# Designing a minibinder for an Oligella OmpA family protein

The target is an OmpA family protein from Oligella, possibly a single domain of it.

Target sequence: MKKITYIGRLAVTSGFLLVLVGCANLRDVDHRWCAEEEVVAHHEVISLQADALFAFDGGTMDDMQLEGKKQLDNLAISLPEAYASIEHIVIEGHTDRLGAVQYNQRLSQVRAETVKSYLQQKGVNAPMTAVGYGASNPVSTGCIGTRATDELIKCLQVDRRVNVEVKGIKKE

Starting minibinder, 75 residues: SSLAFKYRLQRTKNIVKEFEENEEFDEETLEMLEEMIENTTEDIREEENISEEEREMLKTLEKLRKRVEELKEEL

This is the structural model for those sequences.
Amino acid sequence: MKKITYIGRLAVTSGFLLVLVGCANLRDVDHRWCAEEEVVAHHEVISLQADALFAFDGGTMDDMQLEGKKQLDNLAISLPEAYASIEHIVIEGHTDRLGAVQYNQRLSQVRAETVKSYLQQKGVNAPMTAVGYGASNPVSTGCIGTRATDELIKCLQVDRRVNVEVKGIKKE
Amino acid sequence: SSLAFKYRLQRTKNIVKEFEENEEFDEETLEMLEEMIENTTEDIREEENISEEEREMLKTLEKLRKRVEELKEEL
């Protein structure tokens, strides 16, 4: 609803009233613009469980499981349907706190790179960055102890994840 | 349970392998590996009925303990 309107005298009001914002299409001397639409970028994080994406302690393409591939296939279809444009995607790898810091850092990086590569192969063409955070950003709460009991491994499952962070402009 | 012990054992094996391949020695990580091996060994031995699979895990844990000890001496 771009309107060309520029009104000099009366308050004009009407022109201003009719336009929510746009290019002035007037023959006036001034800078005659239609109202500018404010573009609002959307910021979305899709969290995928690492246990669904990869075989145990795996991170490479060969380690990807059928359920994980299905989730990424669905994501690769849904992103172009939801977004008019995607400015950037950040693929974040995360682990639980069990194990060595350096190992967790490397595993998380490899997993993020693999998810990035998979999405690219499936036609997601937006700029992507893959980053591993190891265990530095936990989301679990109330998971007590340092020994990897069944209960603790289960409690920490939510920390074992790959986040797909999308910034872009959604379709109306 | 056997699944938790497999988790701990496999992770320990992978960390040792990574350090051997990259020749990166970190005293803190080696101490963590020793603790993981010791705790896993203790937990398996405390079970009422130790399965044959768990007995094999104990043998593997002992080999890993010795290997970690050697790596600490190389620091």

The site is built largely from target loops, which supply F56, D57, D96, L98 to A100, R147 and A148. Target helices add Q102, Y103, R106, D150 and I153. The binder meets this surface mainly with its first and second helices.

Each trial makes one substitution in the working design, the best binder so far. All structures and outcomes here come from a structural model, so they are plausible predictions that no experiment has checked.

## Trial 1: R11F

Can phenylalanine replace arginine in the first helix?

Prediction: R11F ranks worse and is dropped. Binder R11 forms a salt bridge with target D57, hydrogen bonds to the L98 backbone and rests against Y103. Phenylalanine cannot make those polar interactions, which may be why the variant has no reliable placement on the target.

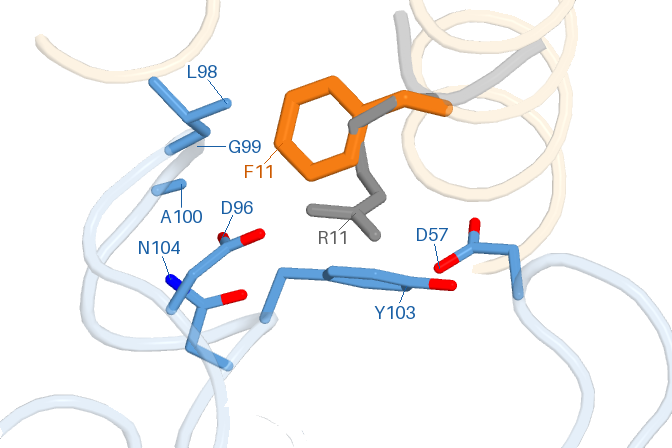
R11F near target D57, L98 and Y103, with the old side chain gray, the new one orange and target residues blue. The close-ups each come from a single predicted structure, whose polar contacts are dashed; a bond that most other predictions lack is treated as absent in the text.

## Trial 2: T29V

What happens when a second-helix threonine becomes valine?

Prediction: T29V ranks about the same, so threonine stays. Valine turns a glancing contact with target A100 into a firmer one. Meanwhile binder I15 leaves A100 and binder E24 loses its salt bridge to target R106, possibly offsetting the gain.

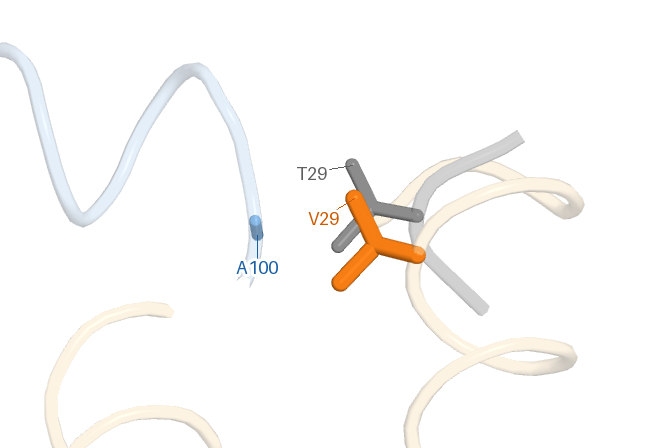
T29V beside target A100.

## Trial 3: N39Q

Does the length of this second-helix amide matter?

Prediction: N39Q leaves the ranking essentially unchanged and is not kept. Glutamine still lies against target R147 but lacks asparagine's hydrogen bond to it. A new hydrogen bond from binder R8 to the backbone of target A148 may compensate.

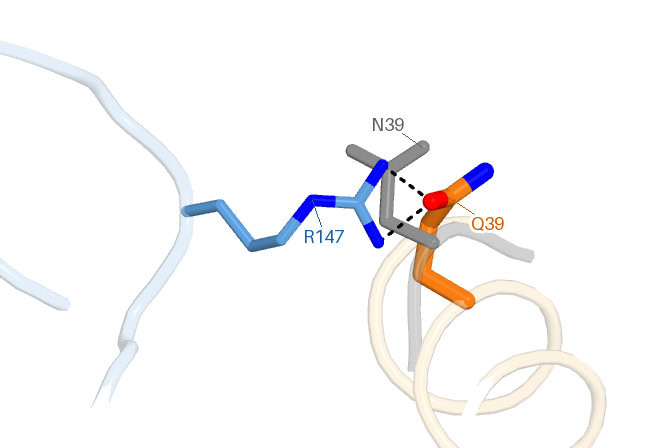
N39Q beside target R147.

## Trial 4: E24K

What does reversing a charge in the binder's loop do?

Prediction: E24K ranks about level, and glutamate stays. The salt bridge to target R106 disappears, and lysine only grazes target Q102. That bridge seems to contribute little, as is common for charge pairs exposed to water.

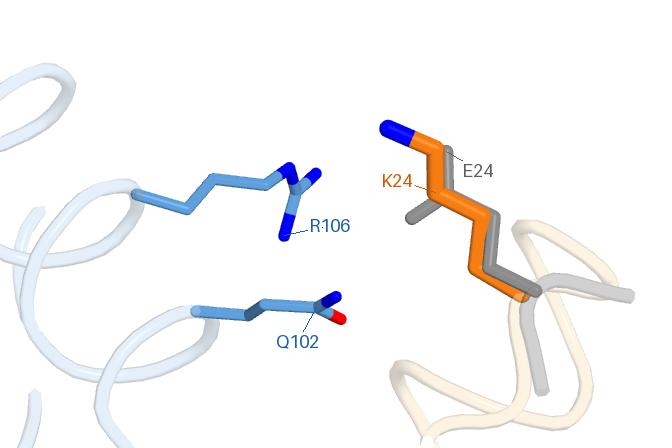
E24K with target Q102 and R106.

## Trial 5: I15M

How does methionine compare with isoleucine in the first helix?

Prediction: I15M is predicted to bind better and enters the working design. Methionine keeps isoleucine's contacts with target A100 and Y103 and also reaches G99, while binder F19 settles against A100 and Y103. A flexible, unbranched chain probably fits more closely over these small glycine and alanine residues.

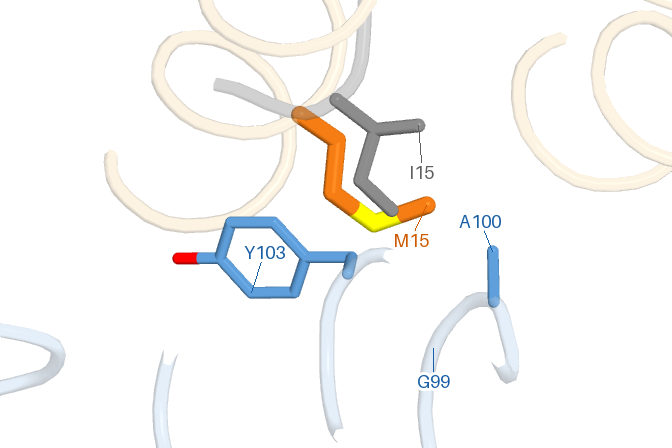
I15M with target G99, A100 and Y103.

## Trial 6: E35W

What if a second-helix glutamate becomes tryptophan?

Prediction: E35W ranks far worse and is discarded. Binder E35 has no stable contact with the target, yet with tryptophan the model cannot place the binder confidently. The old contacts do not explain this, though added bulk is a possible cause.

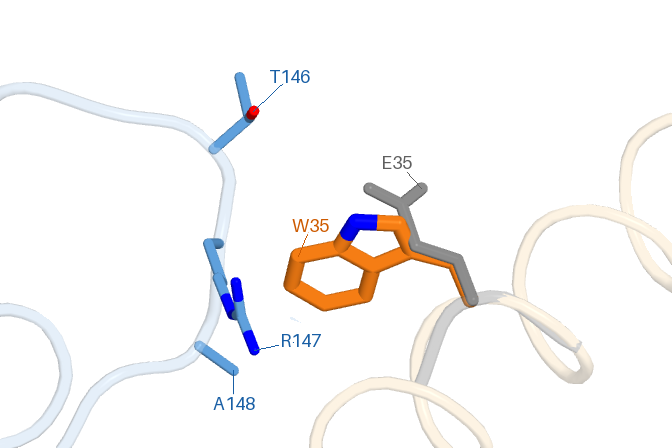
E35W laid onto the earlier design's pose, near target T146, R147 and A148.

## Trial 7: Y7L

Can leucine stand in for tyrosine in the first helix?

Prediction: Y7L ranks better and is carried forward. Both side chains lean on target F56, so that contact needs no aromatic ring. The benefit may be indirect: binder R11 now nestles against target L98, and binder N14 gains a hydrogen bond to target Y103.

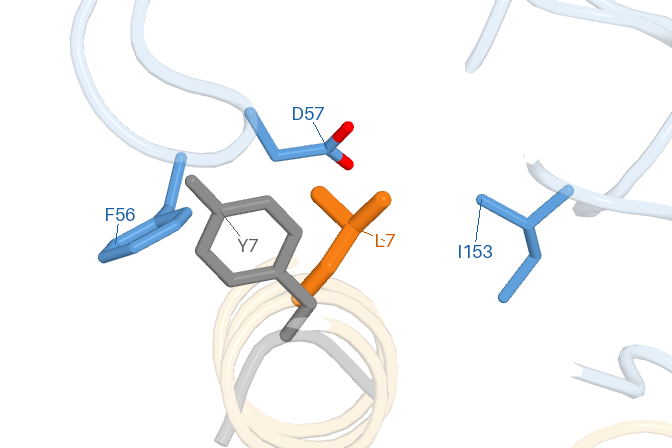
Y7L with target F56, D57 and I153.

## Trial 8: R11K

How does a different positive side chain fare at position 11?

Prediction: R11K is predicted to bind worse, so arginine stays. Lysine preserves the salt bridge to target D57 but gives up the one to D96, along with the packing and backbone hydrogen bond at L98. Arginine's broad guanidinium group seems better able to engage several partners at once.

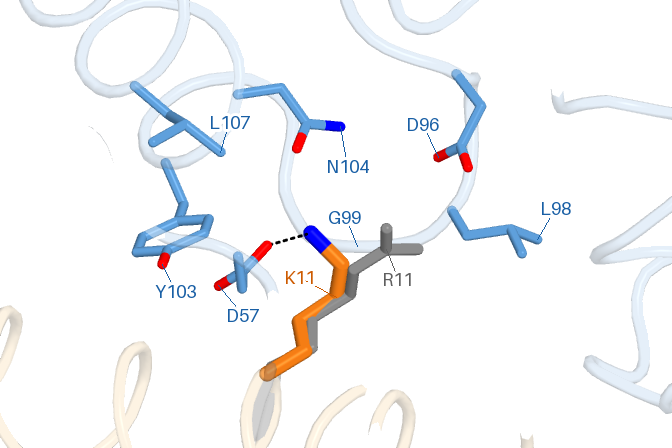
R11K among target D57, D96, L98 and Y103.

## Trial 9: L3E

What does a negative charge do near the start of the first helix?

Prediction: L3E ranks worse and is set aside. Binder L3 lies against target F56 in this working design, whereas glutamate finds no lasting partner. Losing that hydrophobic contact is the likely cost.

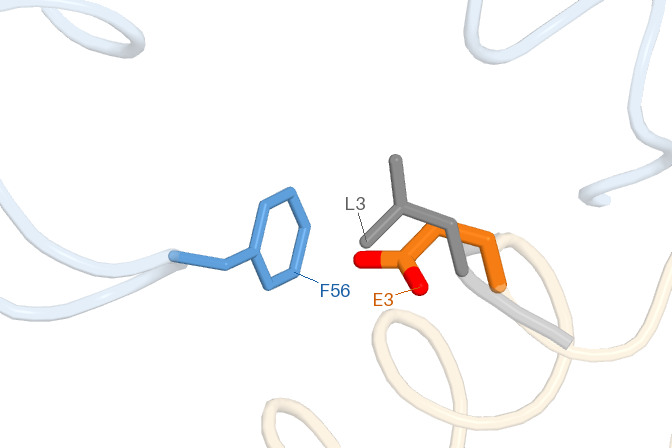
L3E near target F56.

## Trial 10: M15Q

Can position 15 take a polar side chain of similar length?

Prediction: M15Q ranks far worse, and methionine remains. Glutamine touches target Y103 and hydrogen bonds to the A100 backbone, but no longer packs over G99 and A100. Binder R11 also loses its hydrogen bond to target L98, and binder Q10 leaves target F56. The new bond apparently cannot replace a close nonpolar fit.

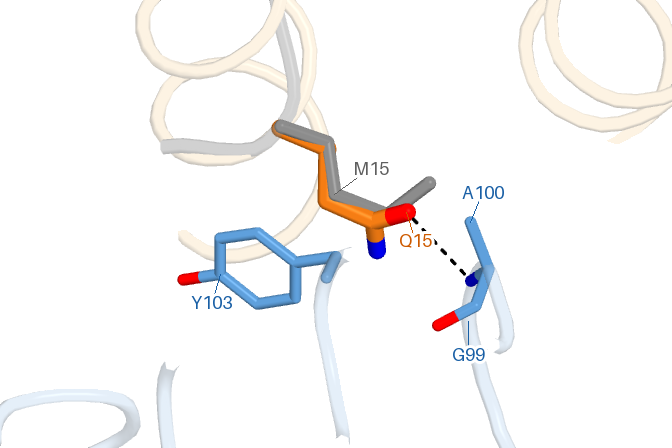
M15Q with target G99, A100 and Y103.

## Trial 11: E18F

What happens when a first-helix glutamate becomes phenylalanine?

Prediction: E18F is predicted to bind better and joins the working design. The salt bridge to target R106 goes, but the ring keeps contact with Y103 and R106 and extends to Q102. This target helix seems to favor a broad nonpolar face over a charge pair, consistent with the neutral result for E24K.

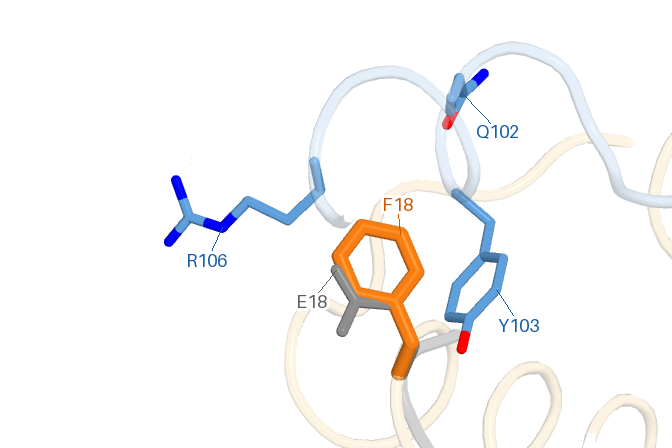
E18F with target Q102, Y103 and R106.

## Trial 12: E35W

How does tryptophan at position 35 fare with L7 and F18 in place?

Prediction: E35W ranks worse and is not adopted. Unlike glutamate, tryptophan reaches target G99 and A100, but the binder shifts. Its L3 gains contacts around target I153, while its A4, R8 and R11 lose interactions with target D150, A148 and D96, respectively. The new packing probably costs more than it returns.

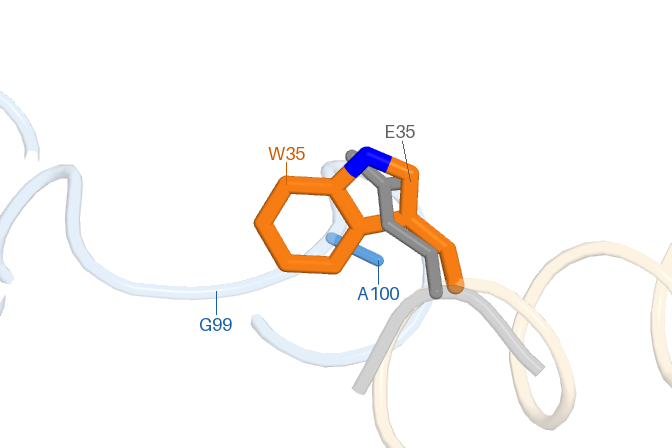
E35W near target G99 and A100, with the old binder laid onto the new pose.

## Trial 13: R11K

Can lysine serve at position 11 now that F18 is present?

Prediction: Once more, R11K ranks worse and is rejected. This time lysine keeps the hydrogen bond to the target's L98 backbone as well as the D57 salt bridge, and it reaches Y103 and N104. It loses the D96 bridge and packing with F56 and L98. The D96 bridge and L98 packing vanish in both lysine trials, making them the likeliest explanation.

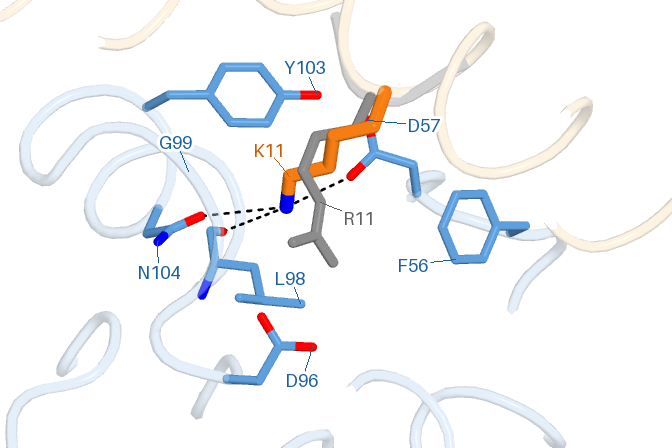
R11K among target F56, D57, D96, L98 and N104.

## Trial 14: Q10F

What does an aromatic ring do in place of this first-helix glutamine?

Prediction: Q10F is predicted to bind far worse, so glutamine stays. Binder Q10 only brushes target F56 and D57, whereas phenylalanine presses against F56. The binder moves, bringing its L3 to target I153 and K154 while its S1 and A4 leave target D150 and its R8 leaves target A148. That displacement likely outweighs the local gain.

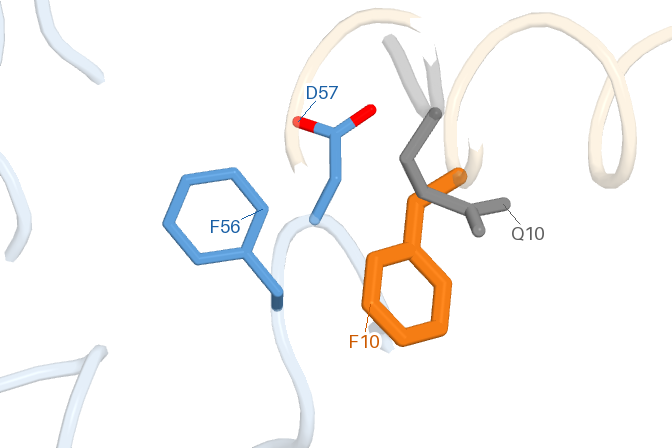
Q10F beside target F56 and D57.

## Trial 15: R11P

What follows from a proline at position 11?

Prediction: R11P ranks far worse and is dropped. No convincing bound arrangement emerges. Proline cannot reproduce arginine's bonds to target D57, D96 and L98, and because it lacks a backbone amide hydrogen, it probably disturbs the first helix too.

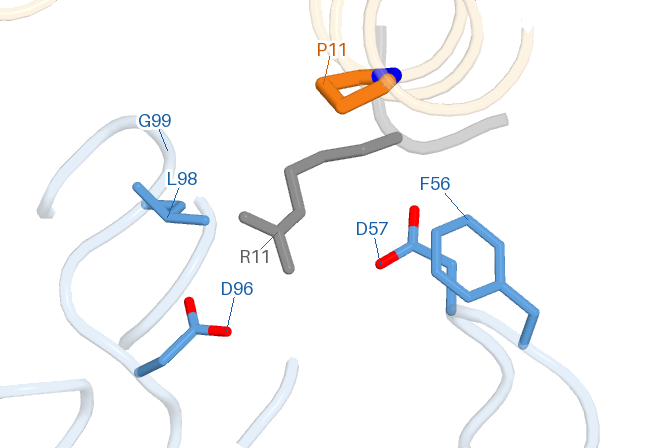
R11P with target F56, D57, D96 and L98.

## Trial 16: L3E

How does glutamate at position 3 fare in the current working design?

Prediction: L3E now ranks about the same, and leucine is retained. Neither residue holds a steady contact with the target. Binder L3 no longer rests on target F56 as it does in trial 9, so there is presumably little to lose.

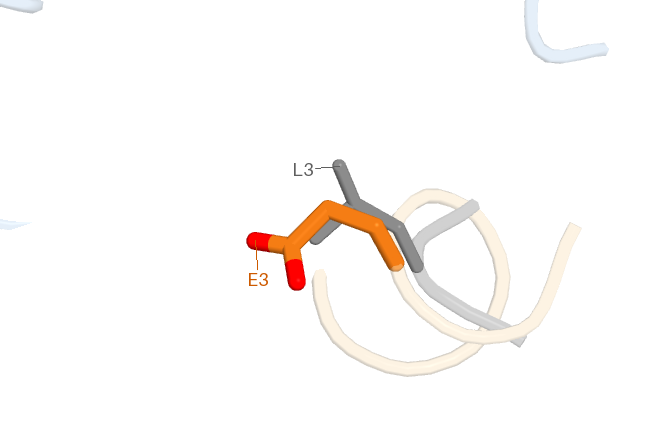
L3E, with no target residue close enough to be drawn.

## Trial 17: M36W

What if a second-helix methionine grows into tryptophan?

Prediction: With M36W the design ranks far worse, so methionine stays. Binder M36 skims target L98, while tryptophan makes no stable target contact. The binder shifts, and its S1, A4 and R8 lose the same partners as with Q10F. The large ring may disturb how the binder's helices fit together, though the contacts do not establish this.

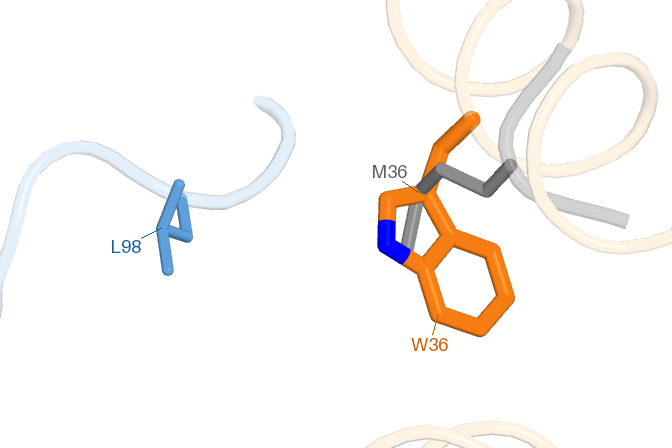
M36W near target L98.

## Trial 18: F19I

Can a smaller hydrophobic residue replace this first-helix phenylalanine?

Prediction: F19I is predicted to bind far worse and is not kept. Binder F19 spans target A100, Q102 and Y103, and isoleucine holds none of them. Binder T29 gains contact with A100, but that apparently cannot replace the ring's reach and flat surface.

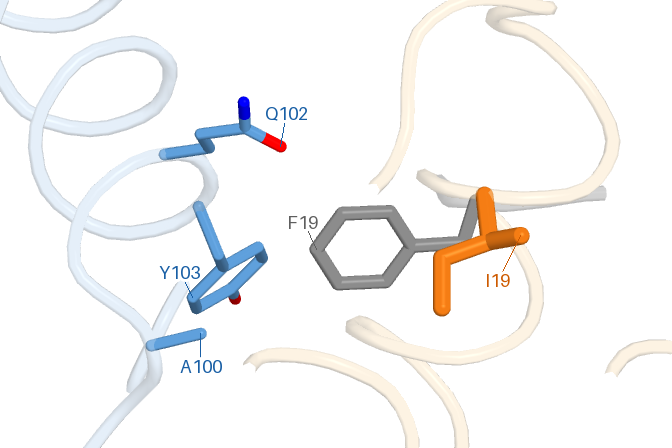
F19I with target A100, Q102 and Y103.

## The final design: Y7L/I15M/E18F

The best design carries Y7L/I15M/E18F, all in the first helix. It ranks far better than the start, and its interface is predicted with confidence.

Final sequence: SSLAFKLRLQRTKNMVKFFEENEEFDEETLEMLEEMIENTTEDIREEENISEEEREMLKTLEKLRKRVEELKEEL

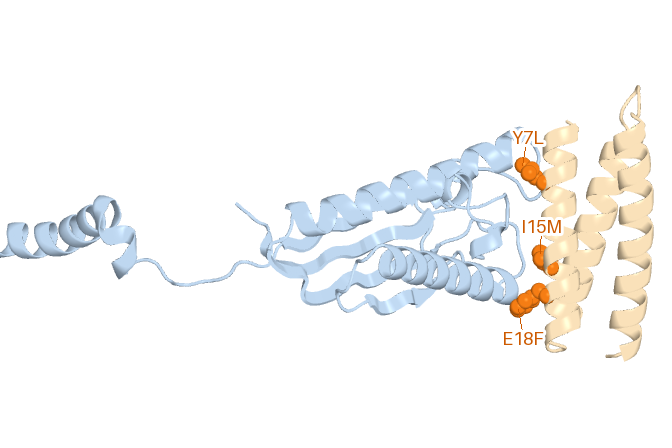
The final complex, with the target pale blue, the binder pale orange and the Y7L/I15M/E18F side chains as orange spheres.

## What this target wants from a binder

The predictions favor a polar anchor flanked by nonpolar packing. The anchor is arginine at binder position 11, which bridges target D57 and D96 and hydrogen bonds to the L98 backbone. On one side, leucine at 7 meets target F56. On the other, methionine at 15 covers target G99, A100 and Y103, and phenylalanines at 18 and 19 lie along the target helix around Q102 and Y103.

Supporting contacts run from binder S1 and A4 to target D150, from N14 to D57, from M32 to G99 and A100, and from N39 and E42 to R147. Of these, only position 39 is varied, and it tolerates glutamine.

The predictions argue against replacing R11, even with lysine, against making position 15 polar, and against shrinking F19. Glutamate at position 3 is disfavored when it displaces a contact with target F56. Large aromatic residues at 10, 35 and 36 are also best avoided: even when they add a contact, they tend to move the binder away from the interactions it already has.